The target was a chalcone isomerase domain-containing protein from Burkholderiales, or possibly one domain of it: MVAVLALACGPAAAATLEGARFDDTVRLAGSDLRLNGLGLRAVSILKGYVAGLYLTQKAGTGEEAMAAPGPKRVQMRLLIDAPPQVFNKALVSGIRKNASEAELAALRERIDLFESMIDAAGTLRQGDTVDLDYEPARGMTLAVNGKAQPAVVPGADFYNAVLGIFVGPRPVDAKLKSGLLGQ

The starting design was a 70-residue minibinder: SEERRKRIANQIRDVLYGLAGLRDAIQALQVIVKASGSGKIKRQAREGIKLDESKARKLRVRLAELKAMQ

The predicted pose of the binder on its target:
């Protein structure tokens, strides 16, 4: 009698949290990105979304994630319906928590543009996929279920301000930050 | 000592960030209660508001205690 016990720790093509499936790799702007980590955003007891962070290289800190070269993605999977006002308040509050007065002034017009893009996306529904993409040659884009808004927000500094909502010193959710950084 | 003063100041900062986070959470849940078409989601959001209001009350007590220790 041969007991074969091989705990198959083989690579998963995707990771799953709260029933949301995230591929281990994605392709963006000519680069392969790896799933750096994923985490749940809960508002109190209400599970709002699962997010995954995709980078060209592993990051264990928010600073490393911001410094990672090439394109980036924060992919969100909605667990509830949410009107755009929830995301616009989170955007402004989240950037303000991690930015100086001077940084906020430099970002103001681009924050306004991104708010209009969130408004144009409208109410997000449970099961929707939202992609917050950075392409070094273009800037930040917003896509819902693979359909990108035509507007692009320029500057690595703007994308890093948005990324800081998730993995900055004052994140929106500390457990989400830990998950996105693979901790 | 200097180390104690730094520790208390750091704890005050952490409590203040916690209170700001709870305020943001309550505001988001209030929007969800108003906007959601799901009775289950509305109920969960209302329960979340009550829990976060309770947490905020406890943090305000803790903040007062920490300020008294300065």
């Amino acid at each position: 009698m041969v007991a074969v016990l091989a705990l198959a720790c083989g690579p998963a093509a995707a990771a799953t949290l709260e029933g949301a499936r995230f591929d281990d790799t994605v392709r963006l702007a000519g680069s392969d990105l790896r799933l750096n980590g994923l985490g749940l955003r809960a508002v109190s007891i209400l599970k709002g979304y699962v997010a995954g962070l995709y980078l060209t290289q592993k990051a264990g800190t928010g600073e490393e994630a911001m410094a990672a070269p090439g394109p980036k993605r924060v992919q969100m999977r909605l667990l509830i319906d949410a009107p755009p006002q929830v995301f616009n308040k989170a955007l402004v509050s989240g950037i303000r928590k991690n930015a100086s007065e001077a940084e906020l002034a430099a970002l103001r017009e681009r924050i306004d543009l991104f708010e209009s893009m969130i408004d144009a996306a409208g109410t997000l529904r449970q099961g929707d996929t939202v992609d917050l993409d950075y392409e070094p040659a273009r800037g930040m884009t917003l896509a819902v279920n693979g359909k990108a808004q035509p507007a692009v927000v320029p500057g690595a500094d703007f994308y890093n301000a948005v990324l800081g909502i998730f993995v900055g010193p004052r994140p929106v959710d500390a457990k989400l930050k830990s998950g996105l950084l693979g901790q | 000592s200097e180390e104690r003063r730094k520790r208390i100041a750091n704890q005050i900062r952490d409590v203040l960030y916690g209170l700001a986070g709870l305020r943001d959470a309550i505001q988001a849940l209030q929007v969800i209660v108003k906007a959601s078409g799901s009775g289950k989601i509305k109920r969960q959001a209302r329960e979340g508001i009550k829990l976060d209001e309770s947490k905020a009350r406890k943090l305000r007590v803790r903040l007062a205690e920490l300020k008294a220790m300065q």

The site on the target combined a largely hydrophobic stretch from Val43 to Leu46, a neighboring patch around Ile80, Pro83 and Val86, a polar helical face bearing Lys89, Ser93 and Lys97, and a loop from Arg170 to Val172. The binder met it with two helices. All structures and binding effects described here came from computation, and none was measured. Each mutant was made from the best design so far, the baseline, and compared with it.

## Mutant 1: positions 25 and 48

The first mutant changed the binder's Ala25 to Tyr and Gly48 to Gln, and predicted affinity fell sharply. Ala25, in the first helix, had grazed the target's Val43, while Gly48, in the second, had made a backbone hydrogen bond to the target's Ser44. The mutant could not be placed reliably on the target. Either larger side chain may have crowded this stretch, but the pair could not be separated.

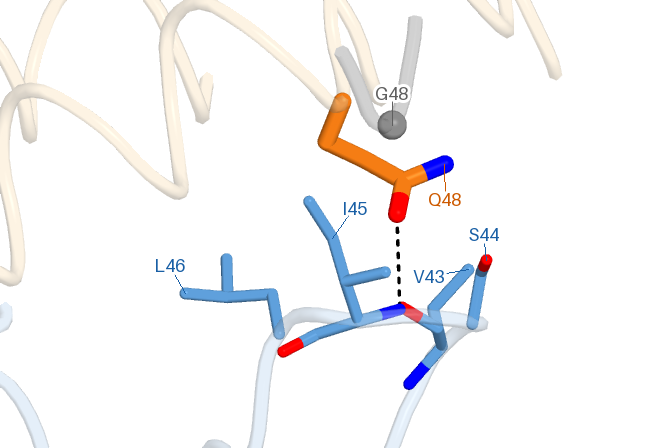
Gly48 to Gln beside the target's Val43, Ser44, Ile45 and Leu46, with the old side chain gray, the new one orange and target residues blue. Only one of the repeated predictions is pictured each time, with dashes for its possible hydrogen bonds; the text follows the consensus of the predictions, so the two can differ.

## Mutant 2: positions 17 and 41

With Tyr17 to Gln and Ile41 to Met, the binder was predicted to bind far more weakly. Tyr17, in the first helix, had rested against the target's Arg170, whereas Gln found no lasting partner. In the second helix, Met41 kept the target's Ile80 but traded Leu46 for Asp81. The binder's Ala28 settled against Val43, which evidently did not make up for the losses.

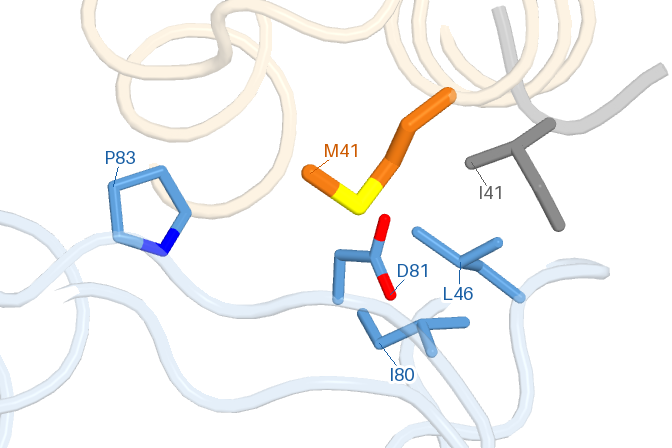
Ile41 to Met, shown with the target's Leu46, Ile80, Asp81 and Pro83.

## Mutant 3: positions 21 and 55

Changing Gly21 to Ala and Lys55 to Ile gave a design that ranked much lower. Neither residue, one in each helix, had held a consistent contact with the target, and the mutant had no dependable binding arrangement. The contacts did not explain this result.

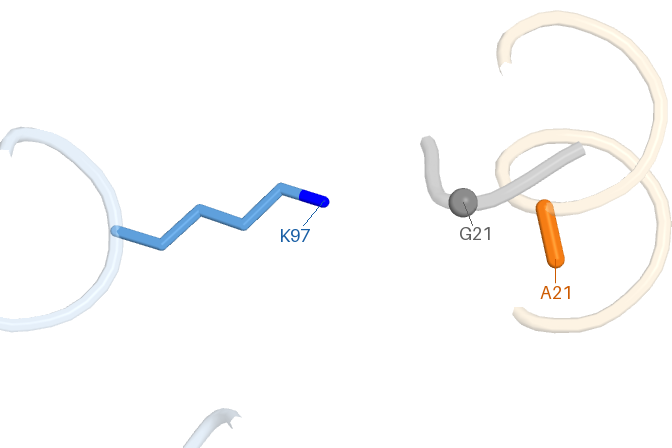
Gly21 to Ala near the target's Lys97.

## Mutant 4: position 41

Ile41 to Glu, on its own, was expected to give a weaker binder. Ile had lain against both Leu46 and Ile80 of the target, while Glu retained only Ile80. A charged carboxylate is costly to shield from water, so it was probably a poor match for these oily neighbors.

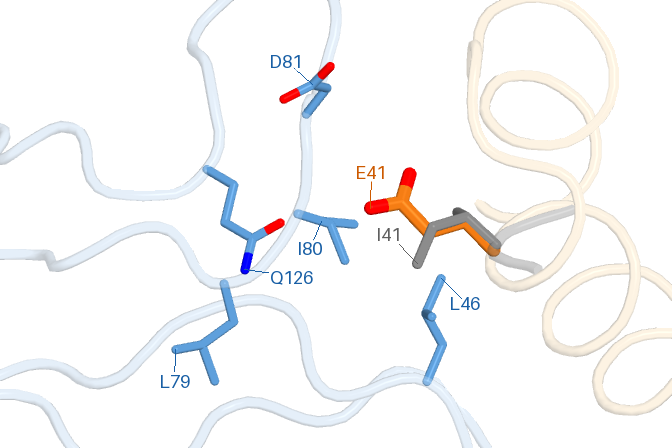
Ile41 to Glu among the target's Leu46, Leu79, Ile80, Asp81 and Gln126.

## Mutant 5: position 41

When Ile41 went to Gly, predicted affinity fell steeply. With no side chain, the position scarcely reached the target's Leu46 and Ile80, and Gly also tends to loosen a helix. Met, Glu and Gly had all given up close contact with Leu46, suggesting that Ile's value lay in bridging both hydrophobic residues.

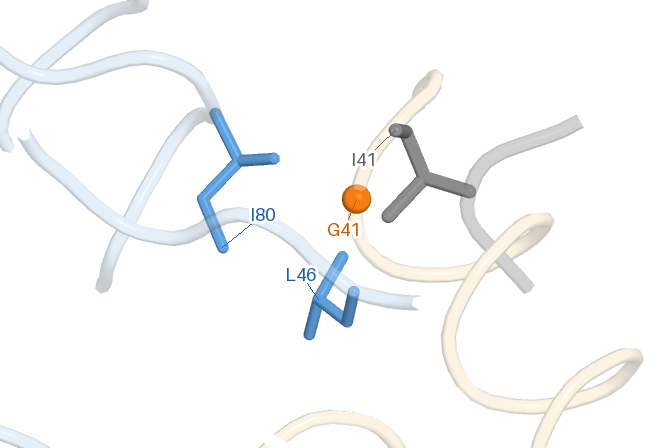
Ile41 to Gly opposite the target's Leu46 and Ile80.

## Mutant 6: position 48

The single change Gly48 to Ala ranked lower. The backbone hydrogen bond to the target's Ser44 gave way to faint contacts with Val43, Ser44 and Leu46. The binder's Ile32 and Gln44 also lost Leu46, and its Asp52 lost a hydrogen bond to Ser44, although Tyr17 gained one to the backbone of the target's Pro171.

Even a methyl group seemed enough to disturb the close approach of the second helix, which would also fit the earlier result with Gln.

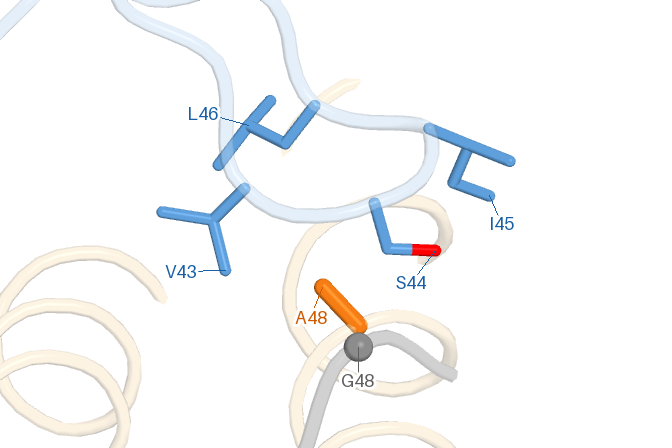
Gly48 to Ala alongside the target's Val43, Ser44, Ile45 and Leu46.

## Mutant 7: positions 32 and 52

The mutant carrying Ile32 to Leu and Asp52 to Asn was expected to be a much weaker binder. In the first helix, position 32 shifted from the target's Leu46 to Ile80 and Val86. In the second, Asn52 only brushed Val43, where Asp had hydrogen-bonded to Ser44.

The binder's Gln44 picked up Ile45, but its Leu29 lost Leu46 and Gly48 lost the bond to Ser44. Together, these modest substitutions appeared to unseat the binder from that loop.

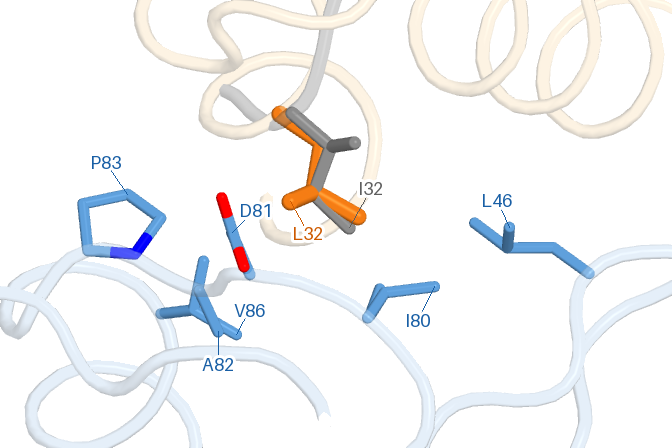
Ile32 to Leu with the target's Leu46, Ile80, Asp81, Ala82, Pro83 and Val86.

## Mutant 8: positions 29 and 51

Next came Leu29 to Ile with Leu51 to Val, and the design ranked far lower. Leu29, in the first helix, had covered the target's Val43 and Leu46, but Ile reached only Val43. Position 51, already marginal, kept just a light touch on Ser44. The binder's Ile32 gained Ile80 while its Gln44 lost Leu46. Both new residues branch close to the backbone, so shape may have mattered more than hydrophobicity.

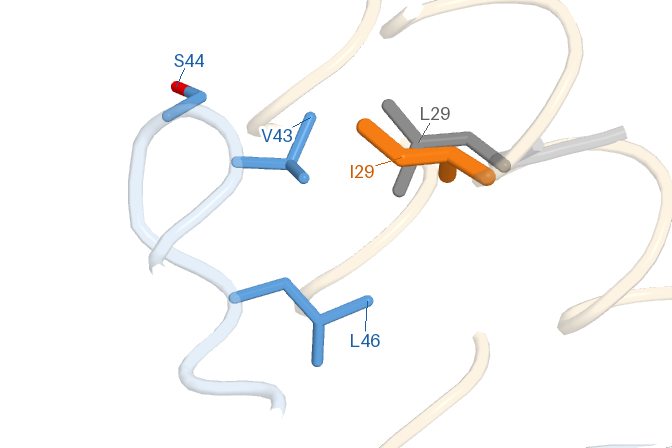
Leu29 to Ile facing the target's Val43, Ser44 and Leu46.

## Mutant 9: positions 25 and 32

Ala25 to Val, combined with Ile32 to Leu, was predicted to bind more weakly. Val25 made fuller contact than Ala, meeting the target's Val43 and Ser44, but position 32 left Leu46 for Val86. Again the binder's Leu29 lost Leu46 and Gly48 lost its bond to Ser44. Seeing this in both Leu32 mutants cast suspicion on that change, though it was never tried alone.

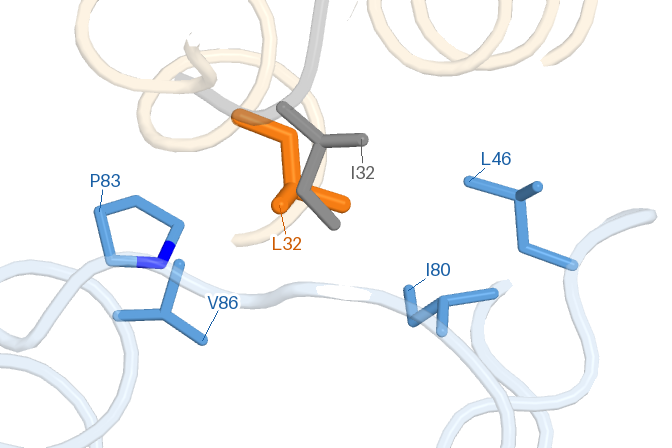
Ile32 to Leu, shown with the target's Leu46, Ile80, Pro83 and Val86.

## Mutant 10: position 17

Predicted affinity fell when Tyr17 was changed to Arg. The contact with the target's Arg170 disappeared, with nothing stable in its place. An aromatic ring can lie favorably against an arginine side chain, whereas a second arginine brings a like charge, which may account for the loss.

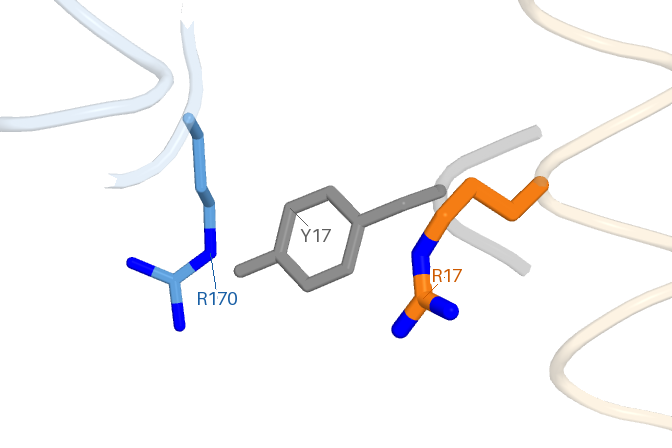
Tyr17 to Arg near the target's Arg170.

## Mutant 11: positions 17 and 51

Tyr17 to Asp together with Leu51 to Tyr also ranked lower. Despite its opposite charge, Asp17 formed no persistent contact with the target's Arg170. Tyr51 merely skimmed Ser44, and the binder's Glu47 lost the target's Ile45. Gln, Arg and Asp had all missed Arg170, which suggested that Tyr's ring and reach counted for more than charge.

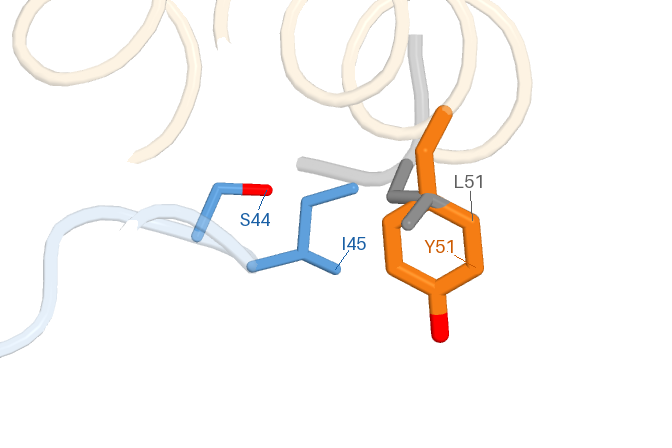
Leu51 to Tyr beside the target's Ser44 and Ile45.

## Mutant 12: positions 13 and 28

With Arg13 to Ser and Ala28 to Ile, both in the first helix, the design was predicted to bind more tightly and became the baseline. Position 13 had no regular target contact before or after. Ala28 had hardly reached the target's Val43 and Val86, and Ile now nestled against both. Filling that hydrophobic gap was a plausible explanation, although a contribution from Ser13 could not be excluded.

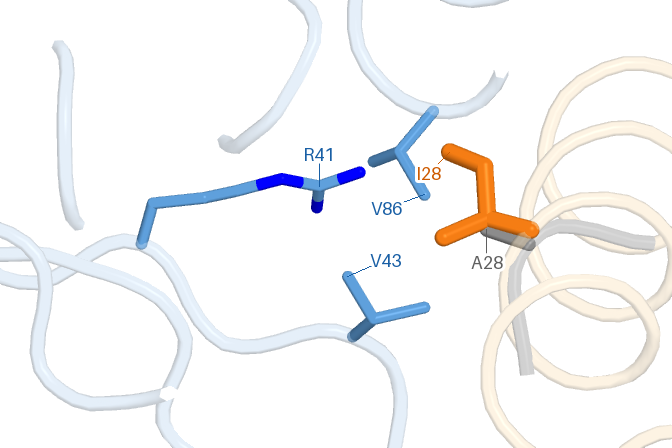
Ala28 to Ile with the target's Arg41, Val43 and Val86.

## Mutant 13: position 28

Changing the new Ile28 to Glu gave what was expected to be a weaker binder, so Ile stayed. Glu formed a salt bridge with the target's Arg41 and kept Val43, but lost Val86. The binder's Tyr17 also lost Arg170, and its Asp24 lost a hydrogen bond to the target's Ser93. The new charge pair apparently could not repay the lost hydrophobic fit and these disturbances along the helix.

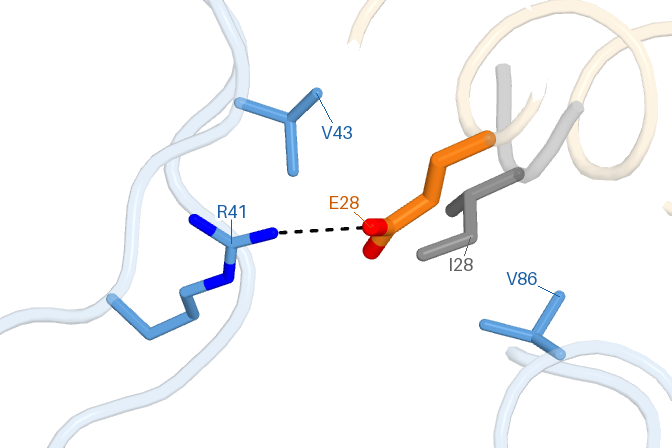
Ile28 to Glu among the target's Arg41, Val43 and Val86.

## Mutant 14: position 35

For Ala35 to Thr, near the end of the first helix, predicted affinity rose, and the change joined the baseline. Both residues sat against the target's Pro83, so no new partner explained the gain. The somewhat larger Thr may simply have covered the proline ring better.

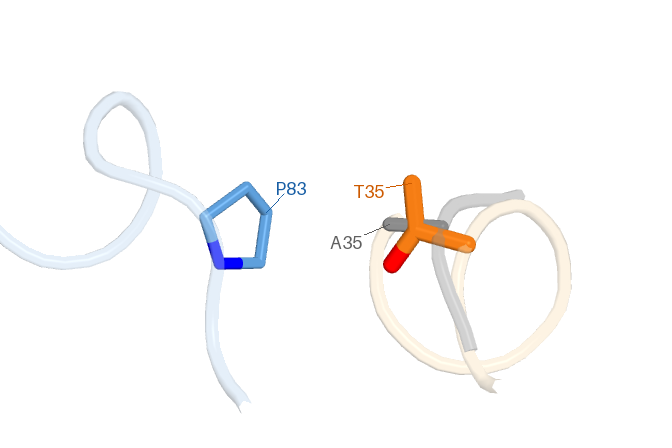
Ala35 to Thr next to the target's Pro83.

## Mutant 15: positions 21 and 52

Gly21 to Leu with Asp52 to Ser ranked higher, and both changes were carried forward. Gly21 had by now come just within reach of the target's Lys97. Leu lay against both Lys97 and Val172, and the binder's Tyr17 gained Lys97 too. Ser52 gave up Asp's hydrogen bond and only grazed the target's Ser44.

Lysine's hydrocarbon stem can partner a nonpolar side chain, making Leu the likelier contributor, but neither change was isolated.

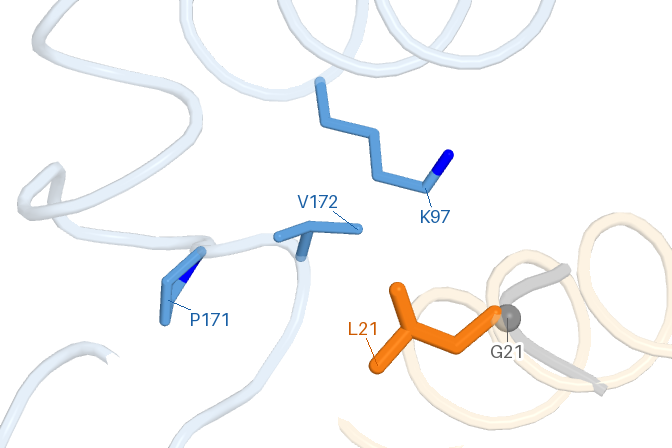
Gly21 to Leu with the target's Lys97, Pro171 and Val172.

## Mutant 16: position 21

Leu21 to Trp was predicted to bind more weakly, leaving the baseline in place. Trp kept the target's Lys97 and Val172, added Gly94 and Pro171, and hydrogen-bonded to the Pro171 backbone. The binder's Ile32 also gained Ala82. These richer contacts did not explain the decline, though the bulky ring may have fitted with some strain.

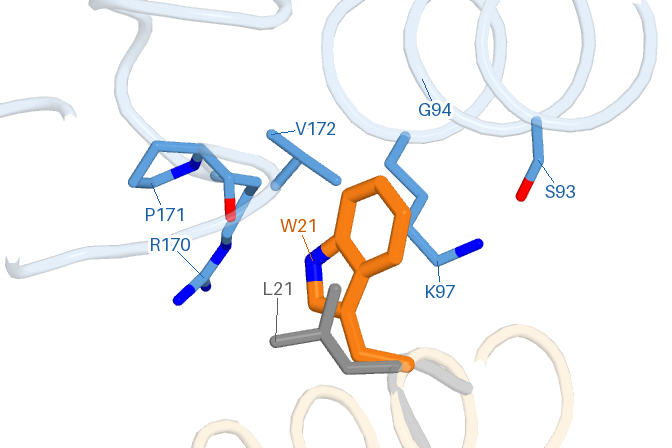
Leu21 to Trp amid the target's Ser93, Gly94, Lys97, Arg170, Pro171 and Val172.

## The design and its target

The best design was mutant 15, carrying Arg13 to Ser, Gly21 to Leu, Ala28 to Ile, Ala35 to Thr and Asp52 to Ser. It ranked far higher than the start, with a confidently modelled interface. Its sequence was: SEERRKRIANQISDVLYGLALLRDAIQILQVIVKTSGSGKIKRQAREGIKLSESKARKLRVRLAELKAMQ

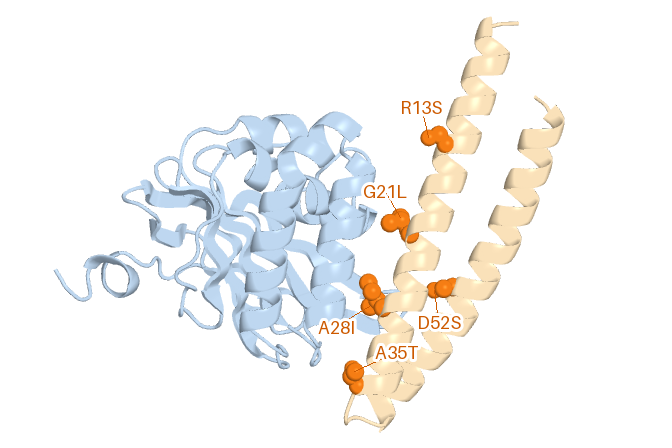
The whole final complex, with the target pale blue, the binder pale orange and side chains that differ from the start as orange spheres.

The predictions favored a closely fitted hydrophobic core, with the binder's Ile28 across the target's Val43 and Val86, Leu29 on Val43 and Leu46, Ile32 on Leu46, and Ile41 between Leu46 and Ile80. The binder's Val31 and Thr35 covered Pro83. Toward the target's Lys97 and the Arg170 loop, they favored an aromatic Tyr17 and a medium-sized, nonpolar Leu21.

Polar contacts completed the final model. The binder's Asp24 formed salt bridges with the target's Lys89 and Lys97 and a hydrogen bond with Ser93, its Gln27 bonded to Lys89, and its Ser13 and Asp14 engaged Arg170. Their individual worth went untested.

The predictions argued against Glu at binder positions 28 and 41, stripping the side chain from 41, replacing Tyr17 with small or charged residues, and enlarging 21 to Trp. They favored keeping Gly48 and, less certainly, a small residue at 25. Above all, they favored keeping hold of the target's Leu46, since even swaps between Leu and Ile were accompanied by lost contacts there and lower predicted affinity.